Researcher: The antibody Fv covers a helical face and neighbouring strands on the nickel-binding C-terminal domain of a bacterial NikR protein.

The target is: MEERAVGVIAIIIRDRSETANLVNETLAPFADMIIGRMGLPYHERNLNLITLMVDATTDRIGALTGKIGMIEGVTVKSTLAKL

The starting Fv is: VH: EVQLVESGGGLVQPGGSLRLSCAASGFTLSDAEMNWVRQAPGKGLEWVGEIHASPYTVTTHYAESVKGRFTISRDDSKNSLYLQMNSLKTEDTAVYYCARLVYAVPDSEKMPQPEAPWGQGTTVTVSS VL: DIVMTQTPLSLSVTPGQPASISCKSSQSLDFLGQPTNLNWVLQKPGQSPQRLIYEVSKRDSGVPDRFSGSGSGTDFTLKISRVEAEDVGVYYCMQLGLGATFGQGTKLEIK

Backbone model:
Amino acid sequence: MEERAVGVIAIIIRDRSETANLVNETLAPFADMIIGRMGLPYHERNLNLITLMVDATTDRIGALTGKIGMIEGVTVKSTLAKL
Amino acid sequence: EVQLVESGGGLVQPGGSLRLSCAASGFTLSDAEMNWVRQAPGKGLEWVGEIHASPYTVTTHYAESVKGRFTISRDDSKNSLYLQMNSLKTEDTAVYYCARLVYAVPDSEKMPQPEAPWGQGTTVTVSS
Amino acid sequence: DIVMTQTPLSLSVTPGQPASISCKSSQSLDFLGQPTNLNWVLQKPGQSPQRLIYEVSKRDSGVPDRFSGSGSGTDFTLKISRVEAEDVGVYYCMQLGLGATFGQGTKLEIK
């Protein structure tokens, strides 16, 4: 049995539309676990900010954060609560 | 007990096709990040591709060396993973493993990491 | 593309002596405040690979405490404090990101 968690994932994207595109492409396979999403293009600091609310197995959450975090110019942090 | 068992390997000519199977027990494949990894004779491990954990969508990614020729699929009713290999080349000769590769989870102290099994491997030989 | 480089590629050790294997990535594997997806995988002779260390330093179930992993950024190390005959095999470092990448492997032999 896989452990499940709910939580919030914050994604900070430095700079470029090409990086933001890759982040969105990387998120697409995880769409079914995203129960809420907020995005903010913050042009003043050349950042894009994304907040995700998720409900998934810990393996899927780990895959999402691990894949996103490997993208150059991207910072990811999460806070999870065990179900 | 968590187990992966590959099958379907064999001898095939260049340009041919082969389909590998991987039967899983002890966990649900659609909950897991599943991967194919190969090992050419006398060589190291090389990642082939992945299928994302999702019961609703099929999303795959591939190493550049196999992109366009190999396709990963999953049959949830049989809890089985597949690798369809087309346009095979001699450099595709290898032992092929299915594996669950597990990403680290934030706050992992409270959430135990699942097992990361590998199958026994199945041998594919591509030669004329 | 992330390249993982292991040194040495071959290691011959007298039983009871320590062994150390280095793994360097072509770019940092660290995220601020997040776990690092750097694993060590062991393939014993005639066997399939098995996970040994995950998250840089955490031992998988059943792995003896003579195995320890460490490192950060681009530099990672696997150490065996006292090599035993059962430790023979090929050790791979592996990063998990937008796919997986393995080092070339380090073959450990007993002298």

Modeller: Every structure and outcome here is a computed prediction, with no binding measured. HC and LC mark the antibody's heavy and light chain residues, numbered sequentially along each chain; unmarked residues are the target's.

Researcher: LC Leu32 grazes Val76. Would one expect LC Leu32Ile to bind less well than the start?

Modeller: No, comparable binding is expected, so the start stays. Isoleucine rests against Thr75, while a few HC contacts shift.

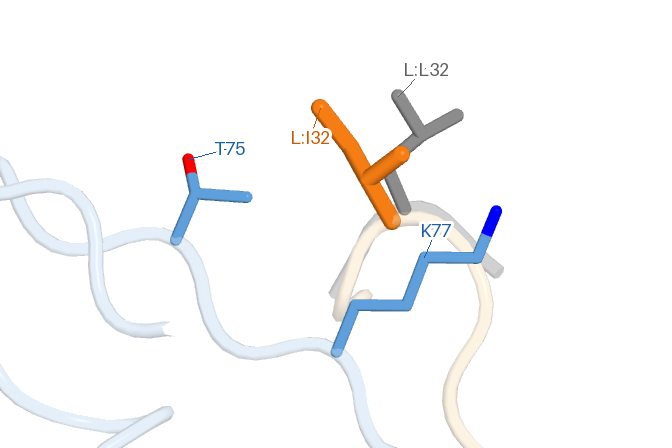
LC Leu32Ile near Thr75 and Lys77, with the old side chain gray, the new one orange and target residues blue. Here and below, any dashes link polar atoms that lie close in one sampled model; only those that persist from model to model count as bonds in the text.

Researcher: HC Pro114 only brushes Glu2, and LC Gln34 lies against Val76. Does HC Pro114Tyr + LC Gln34Phe bind more tightly?

Modeller: No, it is predicted to bind far less tightly and is dropped. The antibody cannot be placed reliably, so contacts cannot explain the loss or single out either mutation.

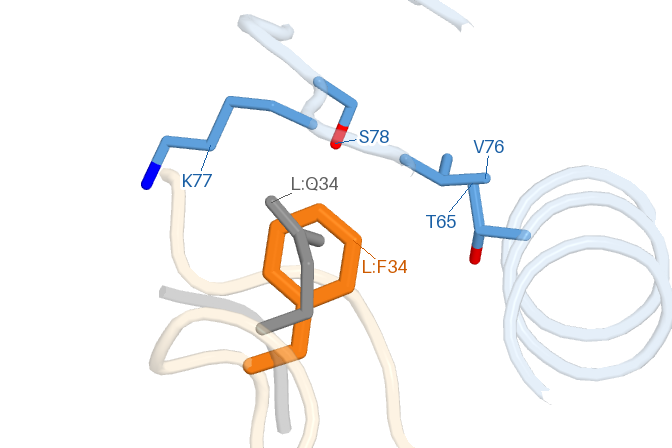
LC Gln34Phe with target Thr65, Val76, Lys77 and Ser78.

Researcher: HC Met111, in CDR-H3, sits against Ala5, Thr58 and Leu80. How does HC Met111Phe affect recognition?

Modeller: Predicted recognition improves, making this the best design so far. Phenylalanine keeps those partners and reaches Lys82, to which HC Lys110 gains a backbone hydrogen bond. The broad ring probably covers this largely nonpolar patch more fully.

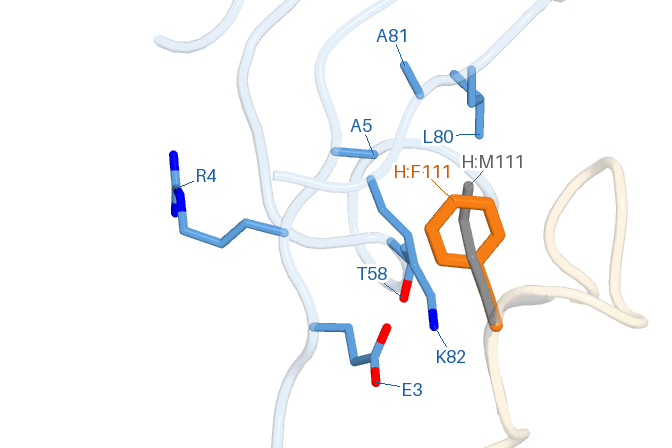
HC Met111Phe among target residues including Ala5, Thr58, Leu80 and Lys82.

Researcher: HC Ala104 scarcely reaches Gly62. Would HC Ala104Ile change binding?

Modeller: Yes, modelled binding weakens, so alanine stays. Isoleucine only skims Gly62 and Thr65. Contacts are gained elsewhere, leaving the loss unexplained.

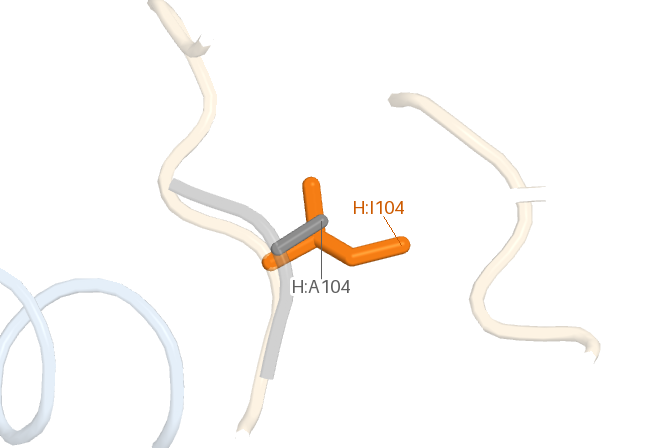
HC Ala104Ile, with no target residue close enough to draw.

Researcher: HC Ser54 grazes Asp32 and Arg60, while LC Leu98 leans on Lys67 and Ile71. Is HC Ser54Phe + LC Leu98Val a better binder?

Modeller: No, it is predicted to be poorer and is set aside. Phenylalanine presses against Asp32 and Arg60; valine makes a backbone hydrogen bond to Lys67 but loses leucine's packing. Shortening that side chain may be costly, though this round cannot separate the mutations.

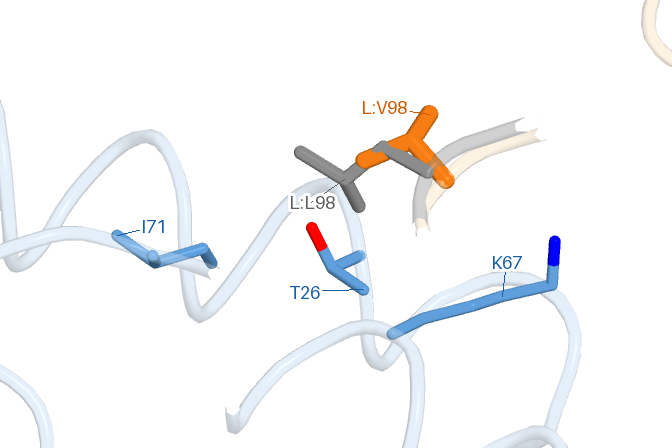
LC Leu98Val with target Thr26, Lys67 and Ile71.

Researcher: HC Thr59 rests on Pro29. Should one anticipate weaker binding from HC Thr59Val?

Modeller: No, similar binding is anticipated, and threonine stays. The similarly shaped valine also meets Pro29, suggesting the hydroxyl matters little.

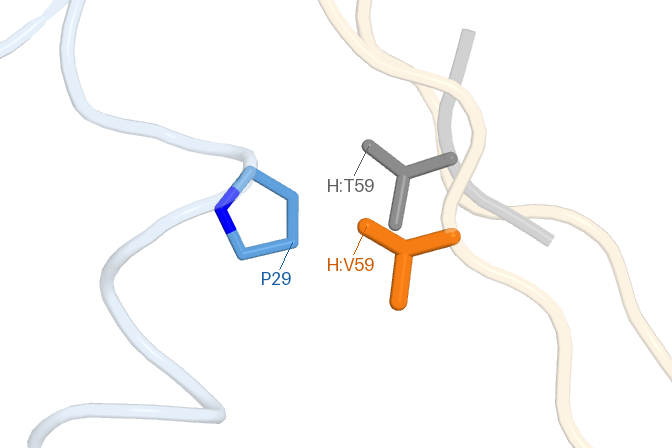
HC Thr59Val beside target Pro29.

Researcher: HC Tyr56 contacts Asp32, and HC Pro106 contacts Leu80. Does HC Tyr56Phe + HC Pro106Lys tighten binding?

Modeller: No, computed binding is about as tight, so neither is kept. Phenylalanine preserves the Asp32 contact, whereas lysine leaves Leu80 and merely brushes Ser78.

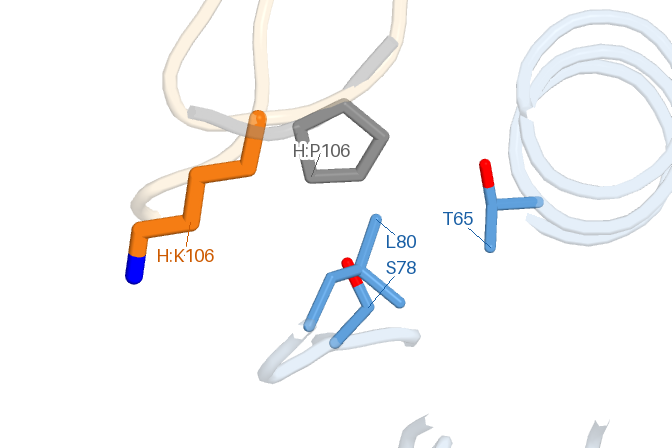
HC Pro106Lys with target Thr65, Ser78 and Leu80.

Researcher: HC Arg100 forms salt bridges with Glu2 and Asp59. What does HC Arg100Asn do to recognition?

Modeller: Predicted recognition suffers, so arginine stays. Asparagine hardly reaches Asp59 and, being neutral, replaces neither bridge. This acidic pair seems to favor a long, positive partner.

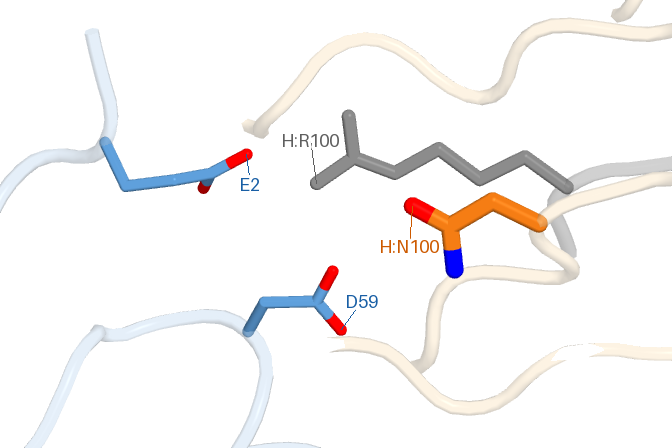
HC Arg100Asn with target Glu2 and Asp59.

Researcher: LC Phe31, in CDR-L1, lies over helix residues Gly66, Gly69 and Met70. Would LC Phe31Gln bind any differently?

Modeller: Yes, more strongly in the prediction, and it is carried forward. Glutamine still covers Gly69 and Met70 and hydrogen bonds to the Gly66 backbone. Glycine leaves the backbone accessible, which probably rewards a polar amide.

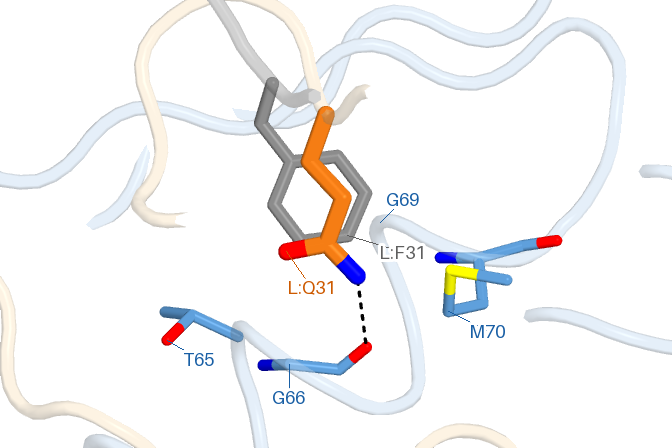
LC Phe31Gln with target Thr65, Gly66, Gly69 and Met70.

Researcher: With that glutamine bonded to Gly66, does LC Gln31Tyr bind more tightly than the best design so far?

Modeller: No, less tightly as modelled, so glutamine remains. Tyrosine touches Gly69 and Met70 but loses the bond to Gly66. Both rings trail glutamine, supporting a role for that bond.

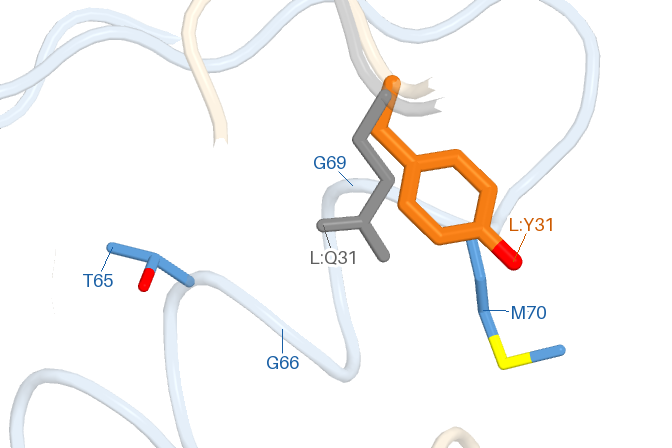
LC Gln31Tyr with target Thr65, Gly66, Gly69 and Met70.

Researcher: HC His52 touches Pro29 and Lys67, while LC Gln34 now rests against Thr65 and hydrogen bonds to it. How does recognition respond to HC His52Leu + LC Gln34Asp?

Modeller: It is predicted to improve, and both are kept. Leucine sits against nonpolar Pro29 and Phe30. Aspartate lies against Lys77 and hydrogen bonds to the backbone and side chain of Ser78. HC Val105 also gains Ile61 and Leu80. Either mutation could be responsible.

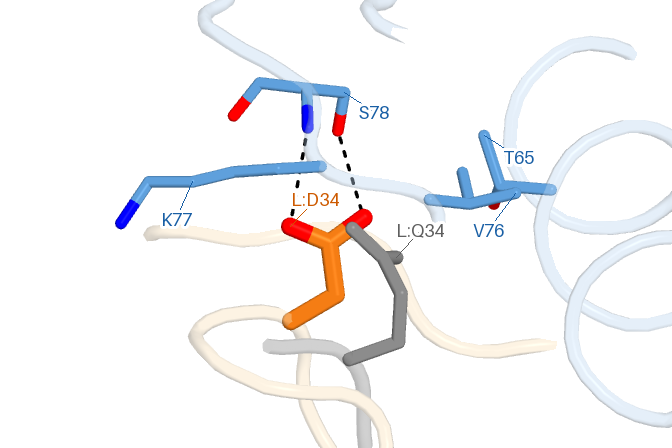
LC Gln34Asp with target Thr65, Val76, Lys77 and Ser78.

Researcher: LC Leu32 now rests on Thr75. Would LC Leu32Arg alter binding?

Modeller: No, essentially no change is expected, and leucine stays. Arginine also meets Thr75, so this position appears tolerant of quite different chemistry.

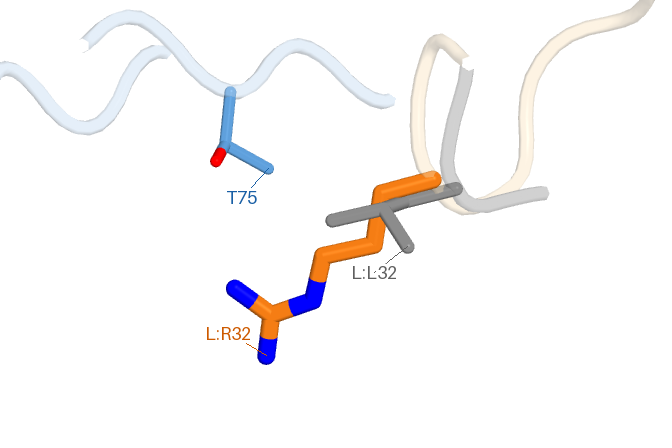
LC Leu32Arg beside target Thr75.

Researcher: LC Asp34 engages Lys77 and Ser78. Does LC Asp34Leu make a better binder?

Modeller: No, a poorer one is predicted, so aspartate remains. Leucine shifts to Thr65 and Val76, giving up the Ser78 hydrogen bonds. This single mutation suggests that aspartate's polar grip on the strand matters.

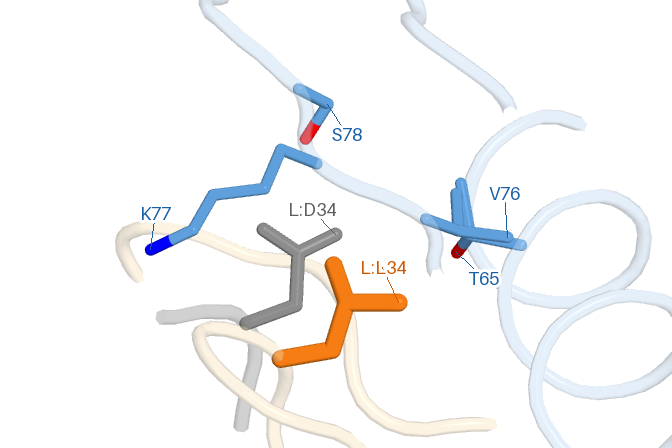
LC Asp34Leu with target Thr65, Val76, Lys77 and Ser78.

Researcher: HC Glu33 currently touches Ala63, and LC Leu32 touches Thr75. Would one expect HC Glu33Ala + LC Leu32Pro to bind less well?

Modeller: No, better binding is expected, and both join the best design so far. Alanine makes a backbone hydrogen bond to Asp59, and proline keeps the Thr75 contact. Removing a negative charge near Asp59 might help, as might stiffening CDR-L1, but neither effect is isolated.

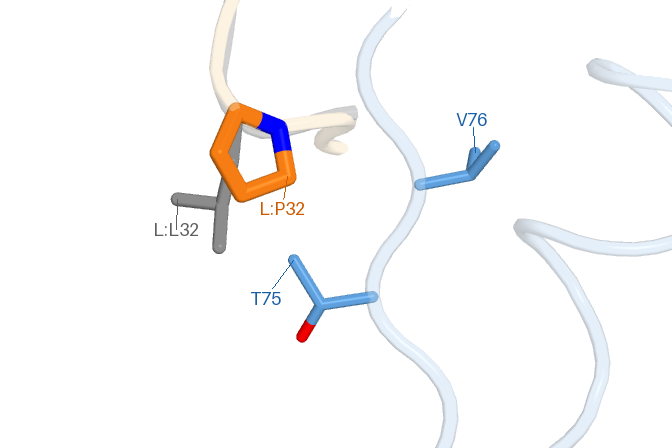
LC Leu32Pro with target Thr75 and Val76.

Researcher: HC Tyr103 lies across Gly62, Ala63, Gly66 and Lys67, hydrogen bonding to that lysine. Does HC Tyr103Phe bind more tightly?

Modeller: No, about as tightly in the prediction, so tyrosine stays. Phenylalanine covers the same residues without the bond, while LC Gly97 gains a backbone hydrogen bond to Lys67. The ring probably matters more than its hydroxyl.

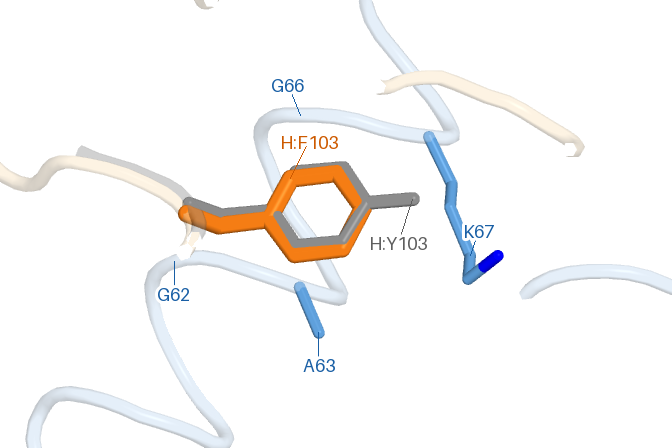
HC Tyr103Phe with target Gly62, Ala63, Gly66 and Lys67.

Researcher: Which design ranks highest overall?

Modeller: The one carrying HC Glu33Ala + HC His52Leu + HC Met111Phe + LC Phe31Gln + LC Leu32Pro + LC Gln34Asp. It is predicted to bind far better than the start, with a confidently modelled interface.

Its sequence is: VH: EVQLVESGGGLVQPGGSLRLSCAASGFTLSDAAMNWVRQAPGKGLEWVGEILASPYTVTTHYAESVKGRFTISRDDSKNSLYLQMNSLKTEDTAVYYCARLVYAVPDSEKFPQPEAPWGQGTTVTVSS VL: DIVMTQTPLSLSVTPGQPASISCKSSQSLDQPGDPTNLNWVLQKPGQSPQRLIYEVSKRDSGVPDRFSGSGSGTDFTLKISRVEAEDVGVYYCMQLGLGATFGQGTKLEIK

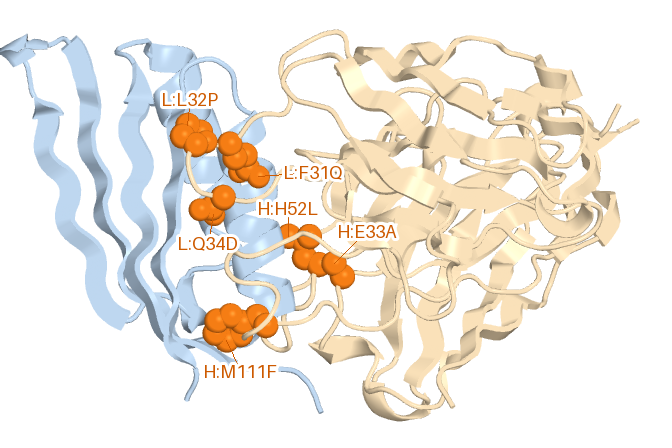
The final complex, with the target pale blue, the binder pale orange and side chains that differ from the start as orange spheres.

Researcher: What does this target want from a binder?

Modeller: The predictions favor a CDR-H3 with phenylalanine at HC 111 over the Ala5 and Leu80 patch, arginine at HC 100 for Glu2 and Asp59, and an aromatic ring at HC 103 along the helix. In CDR-L1 they favor polar side chains: aspartate at LC 34 for Ser78, and glutamine at LC 31, although its Gly66 bond is not evident in the final complex.

HC Leu52, HC Ala33 and LC Pro32 have support only from paired mutations. HC Glu50, never varied, forms a salt bridge with Lys67.

The predictions argue against phenylalanine or tyrosine at LC 31, leucine at LC 34, isoleucine at HC 104 and losing the HC Arg100 salt bridges. They also disfavor HC Ser54Phe + LC Leu98Val and, most strongly, HC Pro114Tyr + LC Gln34Phe.